# Mutations in a minibinder against Gb|AAF24581.1

The target was Gb|AAF24581.1, from Magnoliopsida.

Target sequence: MATASFRWILQLHRDVPKAARFYAQGLDFSVNVVTLRWAELHSGPIKLALMQSPSNHVAEKGYSSLLSFTVTDINTTVTKLMALGAELDGTIKYEIHGKVAAMKCPDGYMLGLYEAA

Starting binder sequence: SESIFLRYEKKGNKVLETNEELQAIWAEHNRLMAEFESSGSISATEFVAKVEDFAKKFKTVLHAALAAQ

Folding the sequences together gives this model.
Amino acid sequence: MATASFRWILQLHRDVPKAARFYAQGLDFSVNVVTLRWAELHSGPIKLALMQSPSNHVAEKGYSSLLSFTVTDINTTVTKLMALGAELDGTIKYEIHGKVAAMKCPDGYMLGLYEAA
Amino acid sequence: SESIFLRYEKKGNKVLETNEELQAIWAEHNRLMAEFESSGSISATEFVAKVEDFAKKFKTVLHAALAAQ
Repeated sequence: MATASFRWILQLHRDVPKAARFYAQGLDFSVNVVTLRWAELHSGPIKLALMQSPSNHVAEKGYSSLLSFTVTDINTTVTKLMALGAELDGTIKYEIHGKVAAMKCPDGYMLGLYEAA
Repeated sequence: SESIFLRYEKKGNKVLETNEELQAIWAEHNRLMAEFESSGSISATEFVAKVEDFAKKFKTVLHAALAAQ
């Protein structure tokens, strides 16, 4: 049976150290990793990943904050989400370390899906 | 604290500066960002899927490099 579990909230930021400091100092997130390009923080069970993007376009489109999930069968999950009204207007990416996809949900928010190899 | 944050940042950035695989992954990410900004040919779902894949690869290589220090 296909299952899904929360993976992380992935956010795209122009200035990752500044964003990491915002969460760590402002909202008491614990820091695991921080670099110019990538940071990892957590608040209890909530995992927050920050990745650098120099683009204002991503923020304007609303793609700068994404819920991500690990799934056991990405094809089955995509099919189920499409039946619930989500769209897949790209493809499932088949990579050496796993499969990835994204879904555009009925209200326009984006979800990330990852199936480990 | 602030001093712990700065120590993590310095350690992480040193790894970025010296690791060729991380530099190559980052270059690929920058090409994706430029393509997304300049073209209407990449769909939103394809863009997000590629971002998720980049995040997975970058995190994996970064953690291995940090552990090797």

Binding was never measured, and all structures and outcomes described here are computational predictions.

## L16K and S43A

In the starting binder, the first running best, Leu16 of helix 1 rested against target Thr35 and Arg37, while loop residue Ser43 hydrogen-bonded to target Asp89. In simulations of the complex, the L16K/S43A mutant was predicted to bind far less favorably than the running best. It could not be placed reliably. Lysine may have been repelled by Arg37, and alanine lacks serine's hydroxyl, but these effects were not separated.

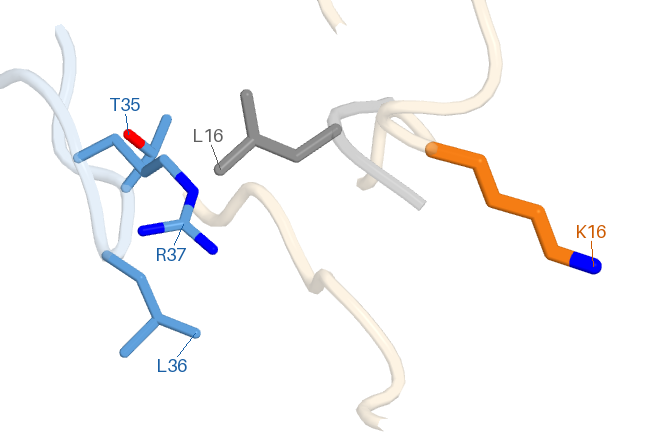
L16K overlaid on the earlier pose near target Thr35, Leu36 and Arg37, with the old side chain gray, the new one orange and target residues blue. These views use one predicted model apiece and draw its polar contacts as dashes; the text goes by what most predictions agree on, which may be fewer bonds.

## G12Y and F54S

Binder Gly12 in helix 1 grazed target Val34 and Thr35, and binder Phe54 in helix 3 met target Met51. The predicted effect of G12Y with F54S on binding was a large reduction. No dependable arrangement emerged. Tyrosine may have crowded the target strand, or serine may have withdrawn nonpolar cover from Met51.

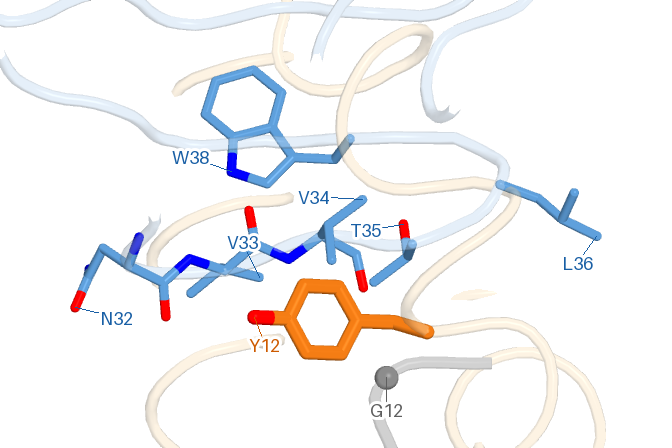
G12Y overlaid on the earlier pose, near target Val33, Val34 and Thr35.

## F36H and H63Y

Binder Phe36 in helix 2 contacted target His57, Val58 and Tyr63, while binder His63 in helix 3 hydrogen-bonded to target Glu40. With F36H and H63Y applied, binding was expected to persist about unchanged, and neither was kept. His36 reached only target Tyr63, whereas the binder's new tyrosine touched target Val33 and hydrogen-bonded to Trp38 and Glu40. A loss at one site may have offset a gain at the other.

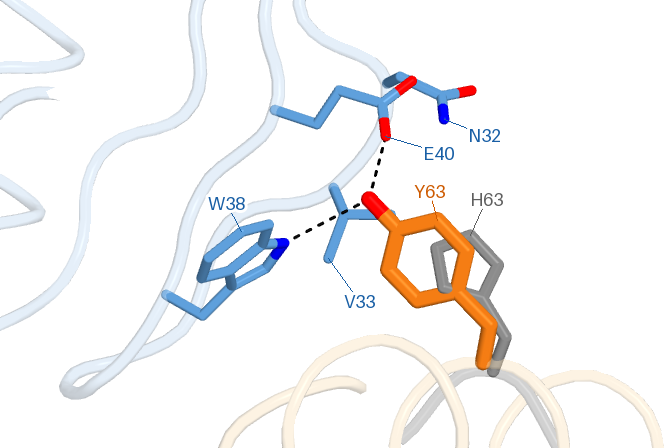
H63Y with target Val33, Trp38 and Glu40.

## E2I and L62F

Glu2, in the binder's opening loop, formed a salt bridge with target Arg21 and a hydrogen bond with Gln25. Binder Leu62 in helix 3 lay against target Thr35 and Trp38. For the E2I/L62F mutant, predicted affinity declined sharply. Its placement was uncertain, and either the lost polar pairing or the bulkier ring could have been responsible.

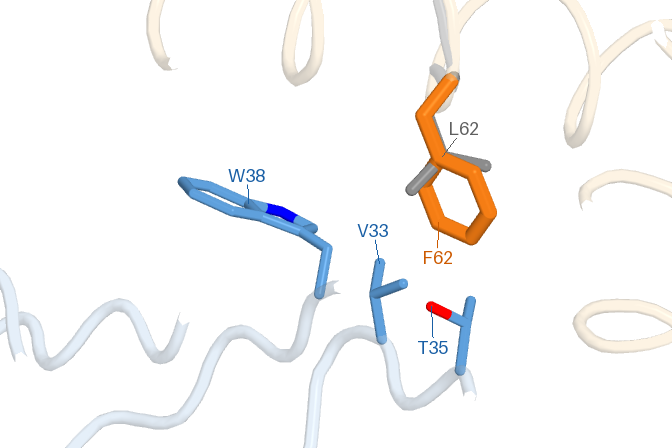
L62F overlaid on the earlier pose, near target Val33, Thr35 and Trp38.

## G12H and F54L

These mutations replaced binder Gly12, beside target Val34 and Thr35, and binder Phe54, against target Met51. In the modelled complex, the G12H/F54L mutant was predicted to bind far less favorably than the running best. Its contacts could not be assigned reliably. Because leucine preserved hydrophobicity, the result suggested limited room at position 12, a need for the ring at 54, or both.

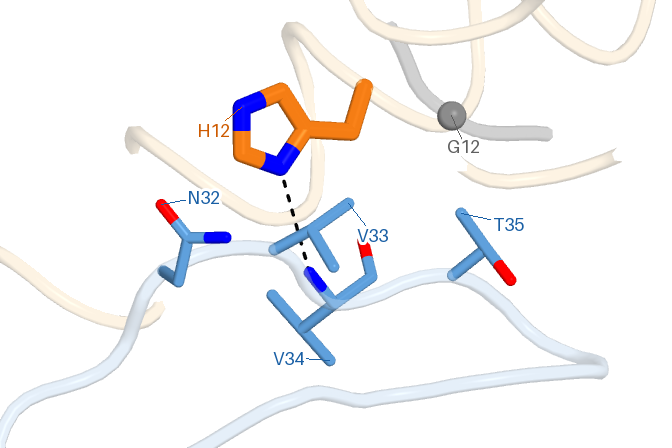
G12H with target Asn32, Val33, Val34 and Thr35.

## E46L and L62W

In binder helix 3, Glu46 had no lasting target contact, and Leu62 touched target Thr35 and Trp38. Judged against the running best, the computed effect of E46L with L62W was a reduction in binding. The binding geometry was unresolved. As with phenylalanine, an aromatic ring may have fitted poorly at position 62, although neither was tested alone.

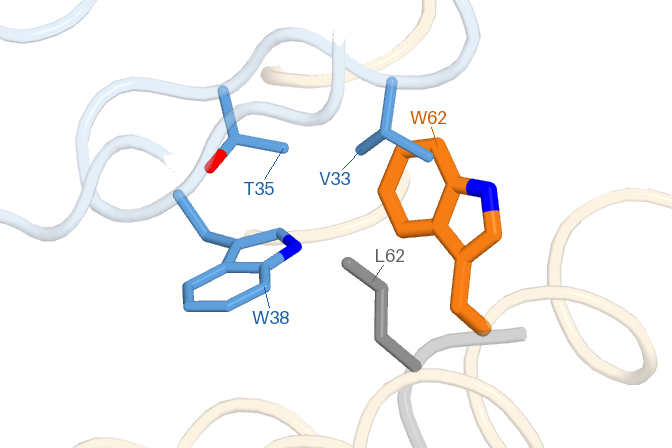
L62W with target Val33, Thr35 and Trp38.

## E52F

Binder Glu52 in helix 3 formed a salt bridge with target Arg7, hydrogen-bonded to Trp8 and Ser68, and lay over Gly112. With E52F applied, binding was expected to strengthen, and this mutant became the running best. Phe52 nestled among target Leu10, Leu66, Val100, Gly112 and Tyr114. This largely nonpolar strand surface probably suited a ring better than a carboxylate, whose polar bonds may not have repaid the cost of shedding water.

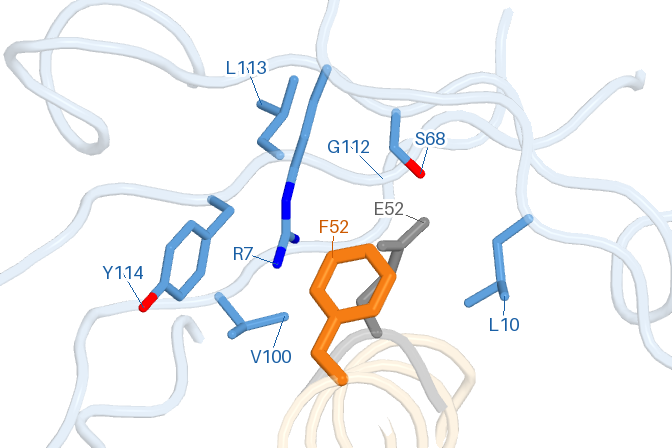
E52F with target Arg7, Leu10, Ser68, Val100, Gly112 and Tyr114.

## F58L

Binder Phe58 in helix 3 leaned on target Arg37 and Trp38. For the F58L mutant, predicted affinity fell steeply. No trustworthy pose was obtained. Hydrophobicity alone seemed insufficient here, perhaps because leucine lacks the broad, flat face that suits arginine and tryptophan neighbors.

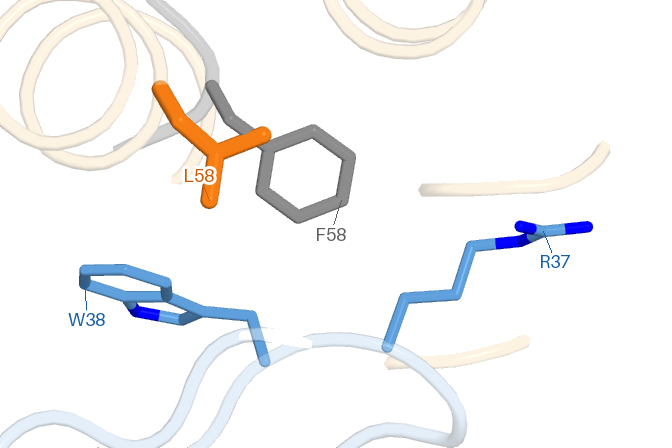
F58L with target Arg37 and Trp38.

## K56E and K59R

In binder helix 3, Lys56 touched target His97, while Lys59 lay along target Trp8 and Trp38 and formed a salt bridge with Glu40. In simulations, the K56E/K59R mutant was predicted to bind less favorably than the running best. Glu56 left His97, paired with target Arg7 and touched Trp8, Val100 and Tyr114. Arg59 kept lysine's partners but approached the like-charged Arg7. That repulsion, or the loss of binder Ala44's backbone hydrogen bond to target Asp89, may have outweighed the new salt bridge.

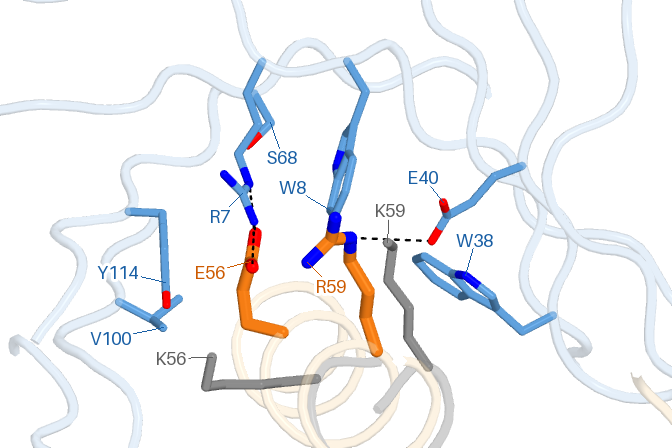
K56E and K59R with target Arg7, Trp8, Trp38, Glu40 and Tyr114.

## K56T

Binder Lys56, the neighbor of target His97, was next changed alone. The predicted effect of K56T on binding was a reduction. Thr56 retained His97, touched target Tyr114 and hydrogen-bonded to Arg7. As in the previous mutant, however, binder Phe36 lost target Tyr63, and binder Ser43 and Ala44 lost contacts with target Asp89. Replacing Lys56 may therefore have shifted how the binder sat.

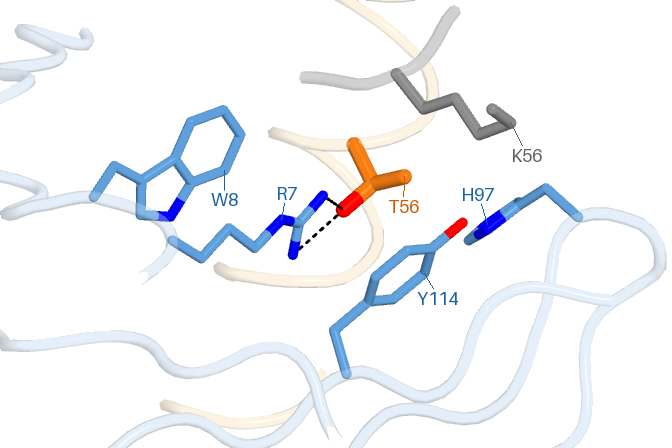
K56T with target Arg7, His97 and Tyr114.

## W26Q

Binder Trp26 in helix 2 spanned target Arg37 and Gln52. With W26Q applied, binding was expected to weaken greatly. Gln26 reached only Arg37, and binder Val51 lost contact with target Leu10. The large indole probably supplied a packing surface that a flexible polar side chain could not replace.

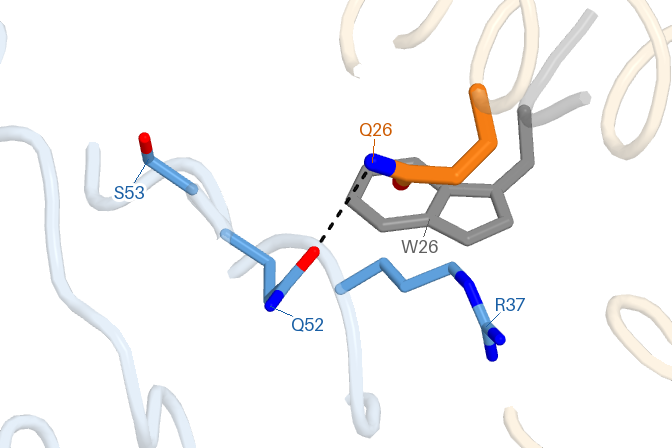
W26Q with target Arg37, Gln52 and Ser53.

## N13D and F58D

Binder Asn13 in helix 1 touched target Thr35 and hydrogen-bonded to the Leu36 backbone, while binder Phe58 met target Arg37 and Trp38. For the N13D/F58D mutant, computed affinity dropped far below that of the running best. The complex was too uncertain to interpret. Losing the ring could have sufficed, given F58L, though aspartate also lacks asparagine's hydrogen-bond donor.

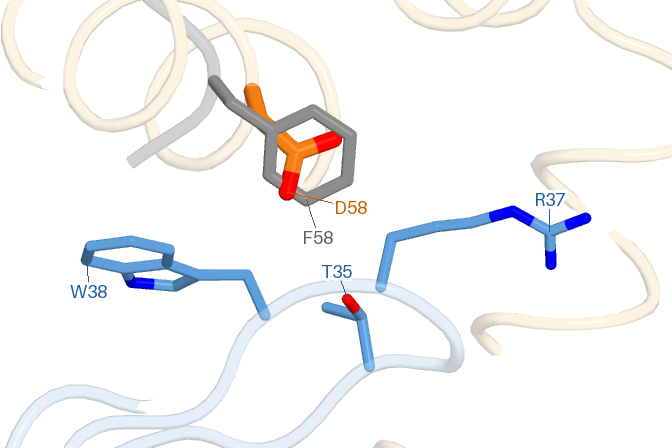
F58D with target Thr35, Arg37 and Trp38.

## Y8W

Binder Tyr8 in helix 1 rested on target Val31 and Asn32. In the modelled complex, the Y8W mutant was predicted to bind less favorably than the running best. The new tryptophan exchanged Val31 for target Val33, while binder Glu9 and Asn13 lost target Val34 and Thr35, respectively. Despite some gains elsewhere, the larger ring may have disturbed the fit of helix 1.

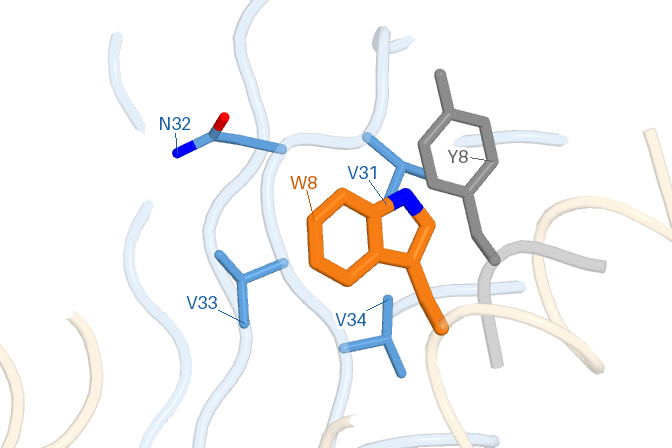
Y8W with target Val31, Asn32, Val33 and Val34.

## L16M and H63D

Binder Leu16 now touched target Arg37, and binder His63 still hydrogen-bonded to target Glu40. The predicted effect of L16M with H63D was a large reduction in binding. The mutant had no well-defined pose. Repulsion between Asp63 and Glu40 was a plausible cause, but a contribution from methionine could not be excluded.

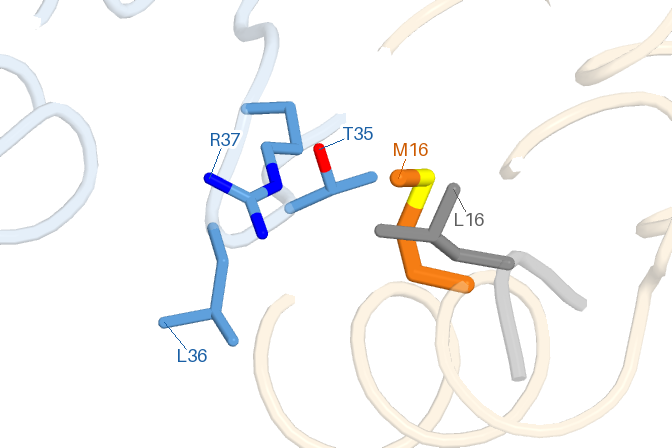
L16M with target Thr35, Leu36 and Arg37.

## A44G and K59R

Ala44, at the start of binder helix 3, touched target Tyr63 and Asp89 and bonded to the latter through its backbone. Binder Lys59 contacted target Trp8, Trp38 and Glu40. With A44G and K59R applied, binding was expected to strengthen greatly, and both joined E52F in the running best.

Gly44 kept the backbone hydrogen bond, and Arg59 lay against Trp38 and Glu40 with the salt bridge intact. Binder Thr45 gained target Ile92, and binder Val48 gained target Tyr63. Removing a methyl group may have let the helix settle closer, while arginine avoided the approach to target Arg7 seen alongside K56E. Neither mutation was tested alone.

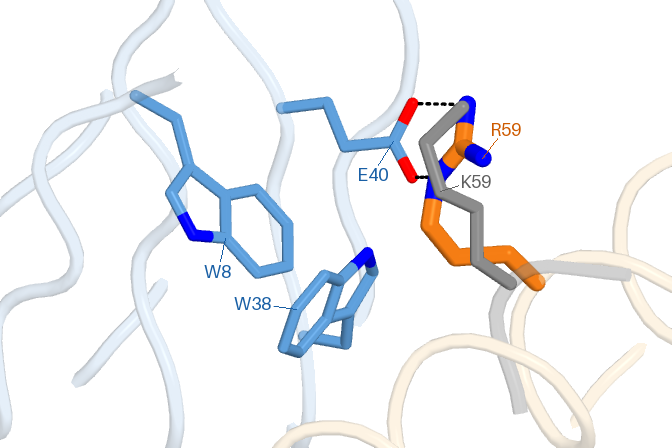
K59R with target Trp8, Trp38 and Glu40.

## H63N

Binder His63 retained its hydrogen bond to target Glu40 in the new running best. For the H63N mutant, predicted affinity declined. Asn63 made no persistent target contact, probably because it was too short to reach the carboxylate that histidine and tyrosine had both engaged.

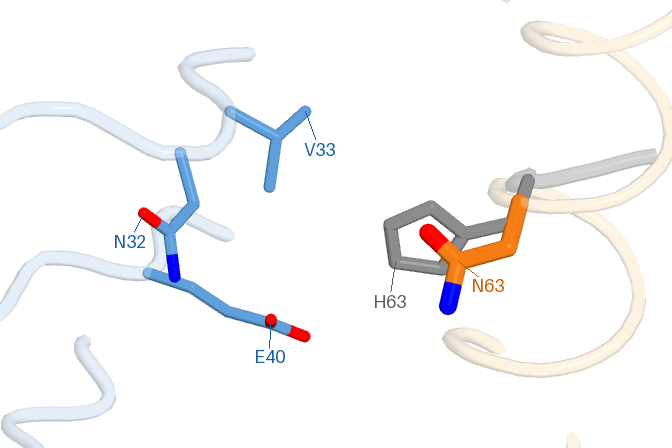
H63N with target Asn32, Val33 and Glu40.

## F54I and H63I

Binder Phe54 and His63 contacted target Met51 and Glu40, respectively. In simulations, the F54I/H63I mutant was predicted to bind less favorably than the running best. Ile54 still met Met51, but Ile63 only brushed target Val33 and Glu40. Loss of the hydrogen bond was a likely contributor, consistent with H63N.

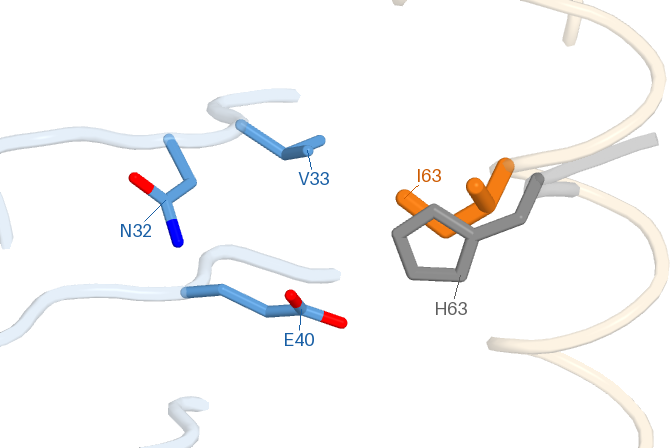
H63I with target Asn32, Val33 and Glu40.

## E37K and F54L

Binder Glu37 in helix 2 hydrogen-bonded to target Ser55 and touched His57 and Val58, while binder Phe54 covered target Met51. The computed effect of E37K with F54L on binding was a reduction. Lys37 kept only His57, Leu54 scarcely reached Met51, and binder Val51 lost that methionine too. Either the missing hydrogen bond or the thinner packing could have explained the decline.

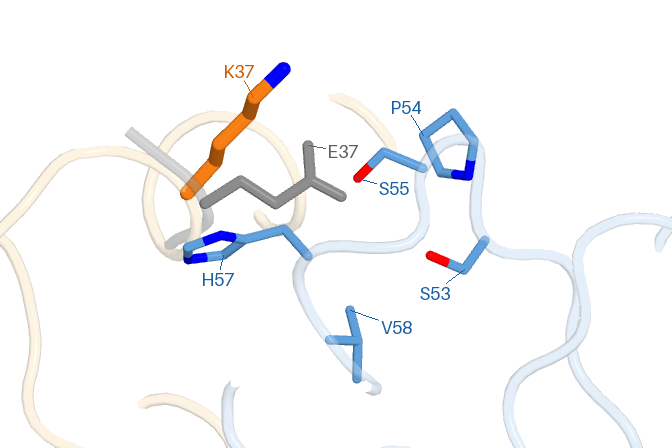
E37K with target Ser55, His57 and Val58.

## L6E and Y8L

In binder helix 1, Leu6 lay at the fringe of target Arg21, and Tyr8 touched target Val31 and Asn32. With L6E and Y8L applied, binding was expected to strengthen, and both were carried forward. Glu6 remained marginal, and Leu8 kept only Val31. Binder Trp26 gained target Met51 and binder Phe52 gained target Ser68, although binder Glu2 lost its bonds to target Arg21 and Gln25. The contacts did not clearly explain the gain, though a smaller residue at position 8 or a negative charge near Arg21 may have helped.

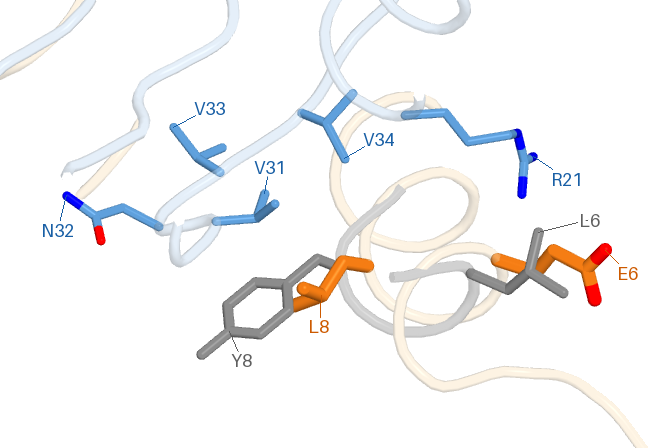
L6E and Y8L with target Arg21, Val31 and Asn32.

## What the predictions favor

The best design overall carried L6E, Y8L, A44G, E52F and K59R, and was predicted to bind far more favorably than the start, with a confidently modelled interface.

Final binder sequence: SESIFERLEKKGNKVLETNEELQAIWAEHNRLMAEFESSGSISGTEFVAKVFDFAKKFRTVLHAALAAQ

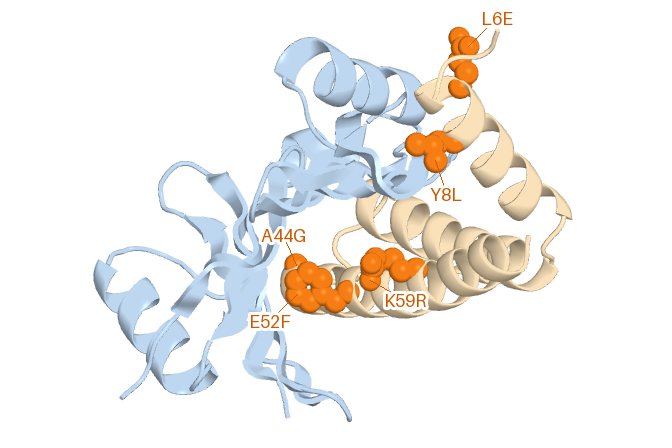
The final complex, with the target pale blue, the binder pale orange and side chains that differ from the start as orange spheres.

The predictions favored an interface built on binder aromatics: Phe52 over the nonpolar surface around target Val100, Gly112 and Tyr114, Phe58 against target Trp38, and Trp26 across target Arg37, Met51 and Gln52. They also favored keeping binder Lys56, and a hydrogen-bond donor at position 63 long enough to reach target Glu40.

Paired mutations gave less direct support for binder Gly44 near target Asp89 together with binder Arg59 at target Glu40, and for binder Glu6 together with a compact Leu8 on target Val31. Similarly indirect evidence favored retaining binder Gly12, Asn13, Leu16, Glu37, Phe54 and Leu62.

The changes to avoid in the binder, on these predictions, were removing the rings at 26 or 58, placing tryptophan at 8, and giving up the hydrogen bond at 63. Added bulk at 12 or 62 and like charges beside target Arg37 or Glu40 were also suspect, although those mutations were never isolated.